# Designing a minibinder against Vibrio PTS sugar transporter subunit IIA

Target, PTS sugar transporter subunit IIA from Vibrio: MMGEYQTKQGVLVEIFQGQVRIAMGGLVVTDKVENIHAITINALDGSSSFYLAVDDSNALLFVEDLAELEAVAQVLGIEVEKG

Starting binder: QSLRALFRGLSEEIRERVAYRIAERLRRRGLISASQMPAFYANLLRQMAEAGDPEVVERNPEEVAELAAYQLERVFRAVRRRARRRGRGRRRAQ

Predicted structure:
């Protein structure tokens, strides 16, 4: 394991040679960084929701707030996208 | 309303009903396959439980599922848009 980051709310991100393991609340996703997406959805009532999604497995993690999502995205070197 | 807020306070029985309806809608829309259903359903149930609240709130499971599925459809479509952009670049090299 070559890189490790944990967000304030407990999302663990581990990076090893382009493979990423993201663990949250007993859920684990593992994939190449290029297959991982950080996504926001803005609802009509003004609220927002936040996700880490993986291309081919349709796995996703519900992220608590934008700060957590941005922290993970920064560590992975990916942009946060609007859905 | 965020998905975690939509799921907060749901009883275990209601969570199962909501998760099933979300997964079924996504499958019918071609966003997840039948082979992906068991893993997706299990993931969704677990995340619903983690959104839990010591105070159980009565919710209409059909309404919760509809709102959640709409948001998740947007998520999966965004993922596919990004994947198509990568594939398009590769095809143009031919």
């Amino acid at each position: 394991m070559m890189g490790e980051y944990q967000t304030k709310q407990g999302v663990l991100v581990e990076i090893f040679q382009g493979q990423v393991r993201i663990a949250m609340g007993g859920l684990v996703v593992t994939d190449k960084v290029e297959n991982i997406h950080a996504i926001t959805i803005n609802a009509l009532d003004g609220s927002s929701s936040f996700y880490l999604a993986v291309d081919d497995s349709n796995a996703l993690l519900f992220v608590e707030d934008l700060a957590e999502l941005e922290a993970v995205a920064q560590v992975l070197g990916i942009e946060v996208e609007k859905g | 309303q965020s998905l975690r807020a939509l799921f907060r306070g749901l009883s275990e029985e209601i969570r199962e009903r909501v998760a099933y309806r979300i997964a079924e809608r996504l499958r019918r829309r071609g966003l997840i396959s039948a082979s992906q259903m068991p893993a997706f359903y299990a993931n969704l149930l677990r995340q619903m439980a983690e959104a839990g609240d010591p105070e159980v709130v009565e919710r209409n499971p059909e309404e919760v599922a509809e709102l959640a599925a709409y948001q998740l459809e947007r998520v999966f479509r965004a993922v596919r848009r990004r994947a198509r952009r990568r594939g398009r670049g590769r095809r143009r090299a031919q």

All structures and outcomes here are computed predictions, plausible but unconfirmed by experiment.

## 1. F40M

F40M is predicted to leave binding about the same. In the binder's helix 3, Phe40 only brushes target Asn58 and Leu60. The flexible methionine settles against Asn58, but binder Ile32 loses its contact there, so this may be an even trade. The starting design remains the template, meaning the best design so far.

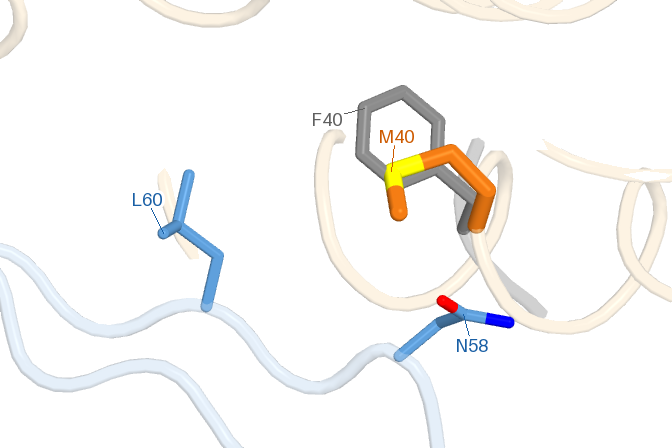
F40M beside target Asn58 and Leu60, with the old side chain gray, the new one orange and target residues blue. Only one of the repeated predictions is pictured each time, with dashes for its possible hydrogen bonds; the description keeps to bonds found in a majority of the models.

## 2. L3I

L3I is predicted to boost binding and becomes the template. Leu3, in helix 1, lies against target Tyr51 and Phe62. Isoleucine keeps that hydrophobic contact and adds a backbone hydrogen bond to target Ser49. Its shape probably seats the main chain better against the target's strand.

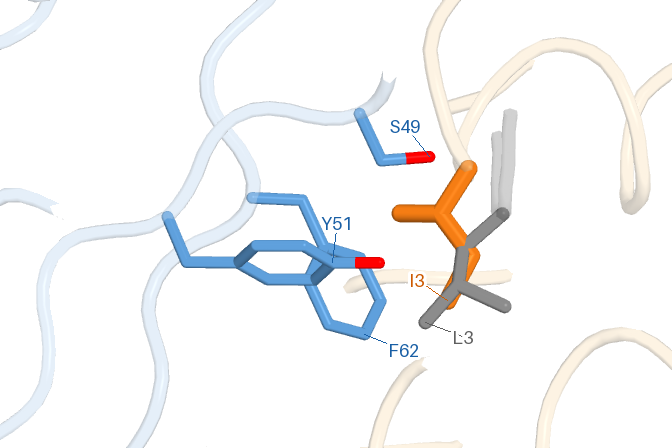
L3I with target Ser49, Tyr51 and Phe62.

## 3. R74I and F76N

This helix 4 mutant is less likely to bind, by the model, and is dropped. Ile74 keeps the arginine's contact with target Ile41 but cannot hydrogen bond to the backbone of Asn42 and Gly83. Asn76 gives up the phenylalanine's contact with target Leu60 for a hydrogen bond to Asn58. Either a lost polar anchor or lost hydrophobic cover could be responsible.

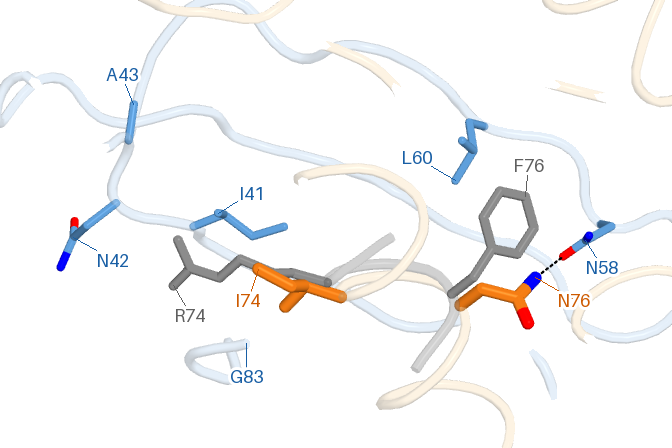
R74I and F76N among target Ile41, Asn42, Asn58, Leu60 and Gly83.

## 4. Q1P

By the model, the Q1P mutant is more likely to bind, so it is kept. Gln1 grazes target Ser47 to Ser49, and proline is equally loose near Ala43, Asp45 and Ser47. The gains are next door: binder Ser2 forms a backbone hydrogen bond to target Ser47, Ile3 nestles against Ser49, and Arg4 bonds to the Phe62 backbone. Proline may stiffen the terminus usefully, although binder Arg8 loses its salt bridge to target Glu64.

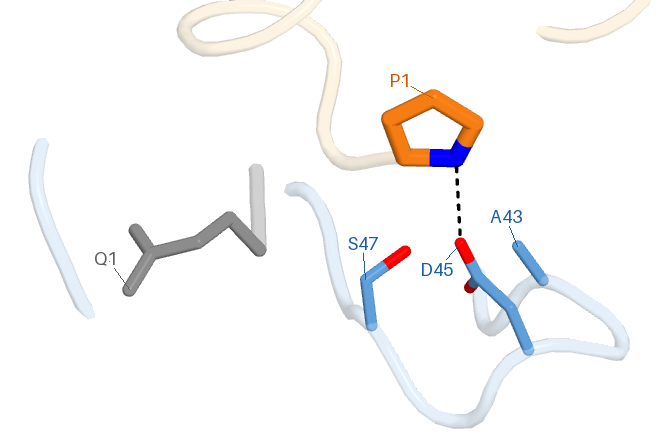
Q1P near target Ala43, Asp45 and Ser47, with the old binder overlaid on the new pose.

## 5. Q47N

Predicted binding hardly moves with Q47N, and the template stands. Gln47, in helix 3, touches target Leu27, Leu61 and Phe62 and hydrogen bonds to the backbone of Leu60 and Phe62. The shorter asparagine loses Leu61 but keeps the hydrogen bonds, suggesting that either amide can satisfy this stretch of backbone.

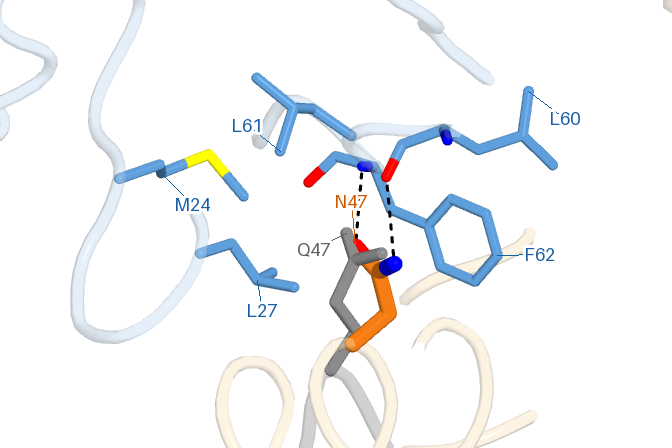
Q47N beside target Leu27, Leu60, Leu61 and Phe62.

## 6. F7L and E50L

Together these swaps are predicted to boost binding, and both enter the template. In helix 1, Leu7 takes over the phenylalanine's contact with target Phe62. In helix 3, Glu50 rests on target Gly25, whereas leucine sits lightly by Gln9, Val11 and Met24. Binder Asn43 also gains contact with target Ala59 and a hydrogen bond to the Leu60 backbone, while Arg4 loses its salt bridge to Glu64. Removing a charge near a greasy patch may help, but neither swap is tested alone.

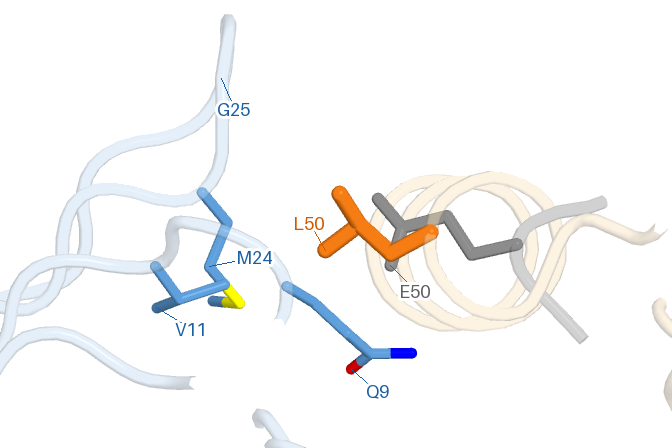
E50L near target Gln9, Val11, Met24 and Gly25.

## 7. R46H

R46H makes no real difference to predicted binding and is set aside. In helix 3, arginine and histidine both lean on target Met24 and hydrogen bond to its backbone. Arginine's length and charge therefore look dispensable here.

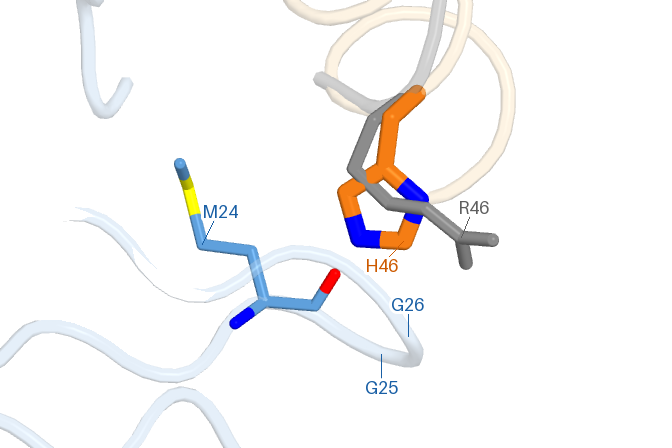
R46H beside target Met24, Gly25 and Gly26.

## 8. R46V and R90P

This mutant is more likely to bind, by the model, and becomes the template. Val46 gives up the hydrogen bond to target Met24 but sits against both Met24 and Leu27, a natural setting for a small hydrophobic group. Binder Phe40 also gains contact with target Leu60. Position 90, in the binder's tail, makes no lasting contact as either residue. Valine is the easier explanation, though an indirect effect of proline remains possible.

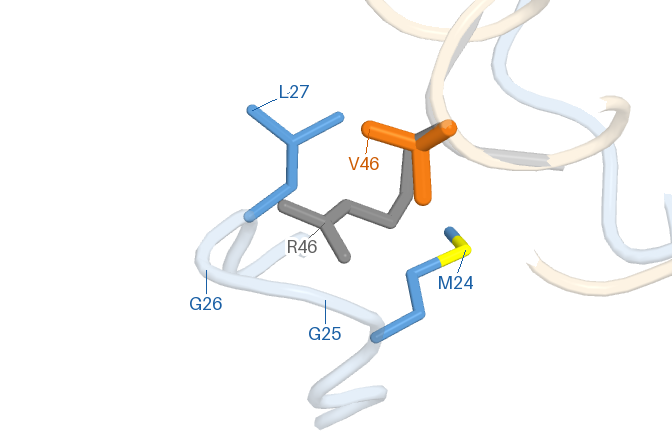
R46V with target Met24, Gly25, Gly26 and Leu27.

## 9. V46Y and R86Y

The pair is predicted to diminish binding and is discarded. Tyr46 keeps target Met24 and hydrogen bonds to the Gly25 backbone, but loses Leu27. In helix 4, Arg86 only skims target Glu34, and tyrosine finds no stable partner. The large ring at 46 may suit the Met24/Leu27 patch less well than valine, but the swaps cannot be separated.

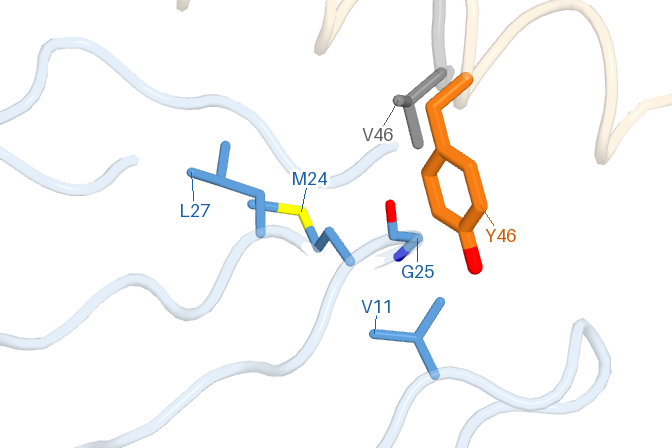
V46Y among target Val11, Met24, Gly25 and Leu27.

## 10. A78R

The model makes A78R less likely to bind, so alanine stays. Ala78, in helix 4, fits against target Ile39 and Gly83. Arginine keeps Ile39, reaches Glu81 and hydrogen bonds to the backbone of Thr40 and Lys82, losing Gly83. The added contacts do not explain the decline; confining a long, charged side chain may cost more than it earns.

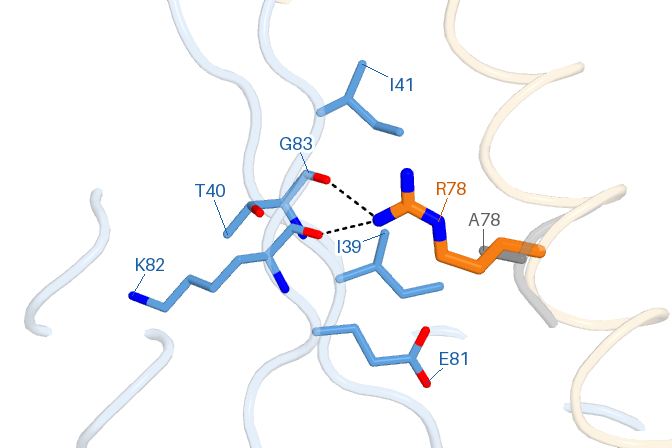
A78R with target Ile39, Thr40, Glu81, Lys82 and Gly83.

## 11. L50V

L50V is also predicted to diminish binding and is not kept. Leu50 lightly touches target Gln9, Val11 and Met24, while valine engages only Gln9, though more firmly. Leucine's longer reach or stronger preference for helices may be what matters.

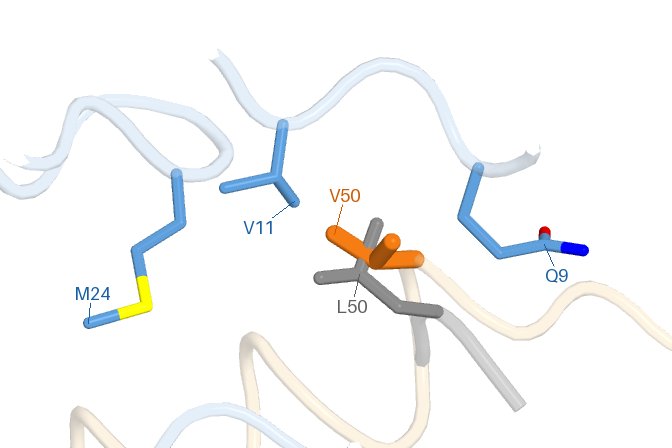
L50V near target Gln9, Val11 and Met24.

## 12. I32A

With I32A the binder is far less likely to bind, by the model, and the template is unchanged. Ile32, in a binder loop, rests against target Asn58, which alanine can scarcely reach. Binder Phe40 and Asn43 also lose their contacts with target Leu60 and Ala59, despite small gains at Leu31 and Gln36. This suggests that isoleucine's bulk helps position helix 3.

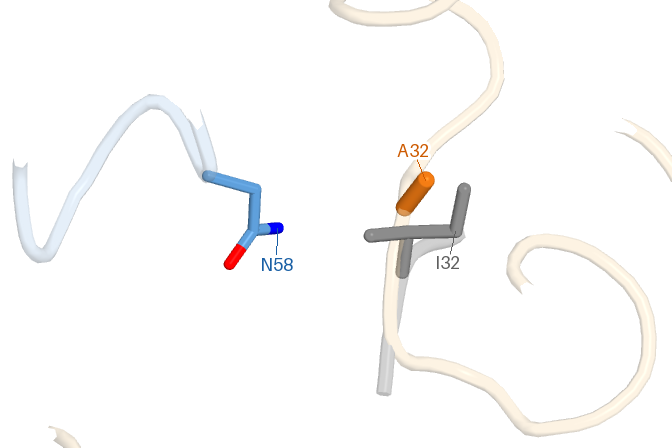
I32A beside target Asn58.

## 13. I3V

Shortening Ile3 with I3V is predicted to diminish binding, so isoleucine stays. Valine still meets target Tyr51 and Phe62 but loses both the side-chain contact and the backbone hydrogen bond with Ser49. Binder Gln71 also loses its hydrogen bond to Tyr51. Since leucine and valine both trail isoleucine, the site seems to need its size and branching together.

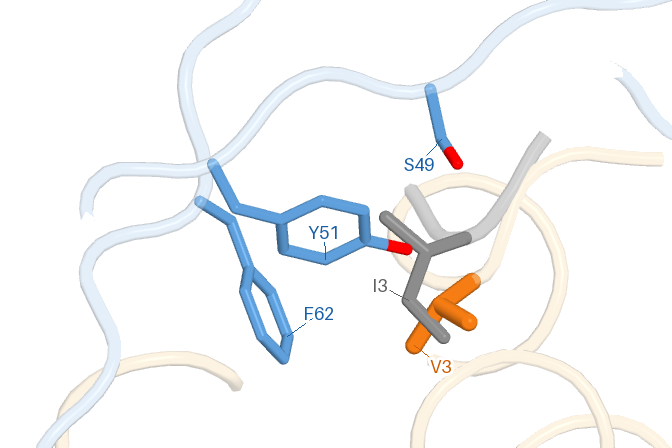
I3V with target Ser49, Tyr51 and Phe62.

## 14. Q47N and A51I

These helix 3 swaps are predicted to boost binding, giving a new template. Gln47 here bonds to the backbone of target Phe62; asparagine bonds to that of Leu60 as well, while leaving Leu61. Ala51 has no steady partner, and isoleucine just reaches Phe62. Binder Leu72 also closes on Phe62, and Leu50 on Gln9. Q47N alone was neutral on an earlier template, so the benefit may come from Ile51 or from the combination.

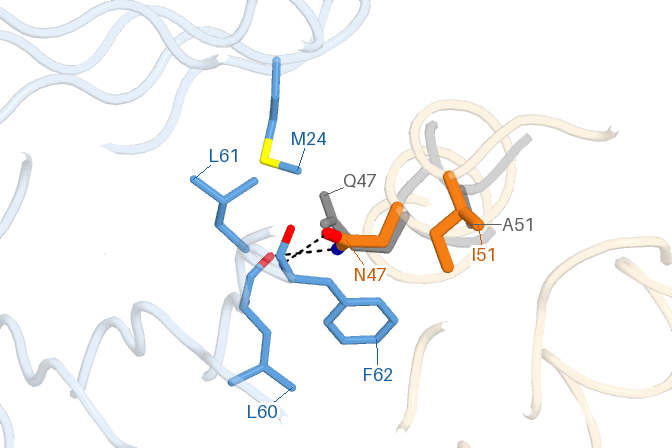
Q47N and A51I near target Met24, Leu60, Leu61 and Phe62.

## 15. Q36E

The Q36E mutant is about as likely to bind as the template, by the model, and is not adopted. In helix 3, both glutamine and glutamate hydrogen bond to target Asn58. The added charge appears to matter little while that bond survives.

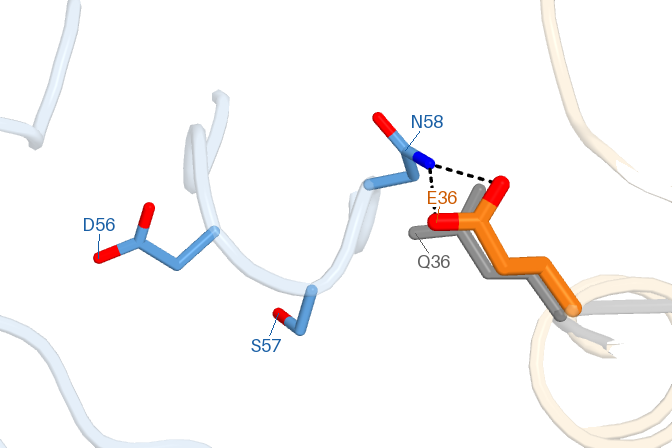
Q36E beside target Asp56, Ser57 and Asn58.

## 16. R4M and R86Q

Predicted binding is essentially unchanged, and neither swap is kept. Arg4 lies against target Glu64, while methionine spreads over Phe62, Val63 and Glu64. Gln86 loses the arginine's hydrogen bond to the target's Glu34 backbone, and binder Leu50 slips off Gln9. Gains and losses may cancel, or these positions may simply contribute little.

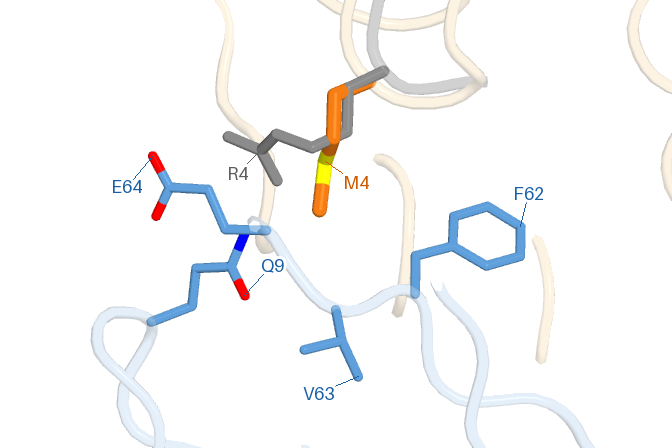
R4M with target Gln9, Phe62, Val63 and Glu64.

## 17. A78V and R88K

This helix 4 mutant leaves predicted binding level, so the template stands. Ala78 touches target Gly83, and valine adds Ile39. Arg88 has no consistent contact, whereas lysine hydrogen bonds to target Asn35 and forms salt bridges with Asp55 and Asp56. Exposed salt bridges compete with water, which may be why they bring no evident benefit.

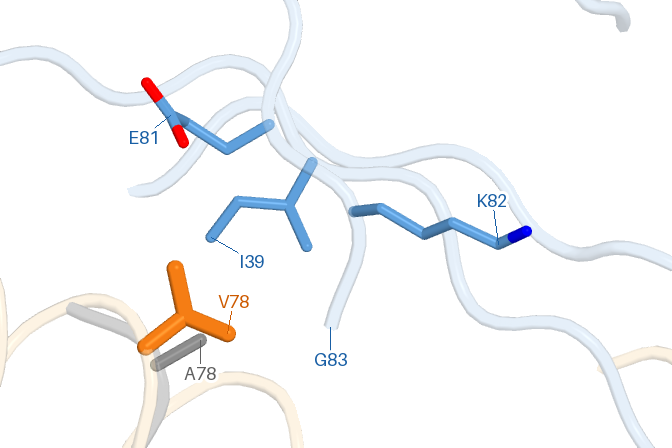
A78V among target Ile39, Glu81, Lys82 and Gly83.

## The best design and what the target wants

Mutant 14 is the best overall, carrying Q1P, L3I, F7L, R46V, Q47N, E50L, A51I and R90P. By the model, it is far more likely to bind than the starting design, and its interface is confidently predicted.

Final binder: PSIRALLRGLSEEIRERVAYRIAERLRRRGLISASQMPAFYANLLVNMALIGDPEVVERNPEEVAELAAYQLERVFRAVRRRARRRGRGPRRAQ

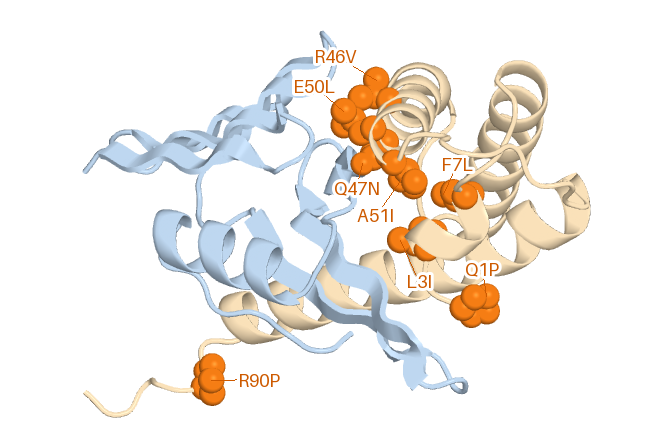
The final complex, with the target pale blue, the binder pale orange and side chains that differ from the start as orange spheres.

The predictions favor hydrophobic cover over the target's strands, especially Tyr51, Leu60 and Phe62, supplied by binder Ile3, Leu7, Phe40, Leu72, Val75 and Phe76. Isoleucine is preferred at position 3, with proline at 1, and Ile32 beside target Asn58 looks especially important. Near target Met24 and Leu27, the best designs use aliphatic residues: valine at 46 and leucine at 50.

Polar groups appear most useful where they meet the target's backbone, as binder Asn43 and Asn47 do at Leu60 and Phe62, and Arg74 does at Asn42. Binder Gln71 and Gln36 add hydrogen bonds to the target's Ser49, Tyr51 and Asn58.

The predictions argue against shrinking binder positions 3, 32 or 50, placing arginine at 78, or making the paired swaps R74I/F76N and V46Y/R86Y. Extra salt bridges at the rim bring no clear predicted gain.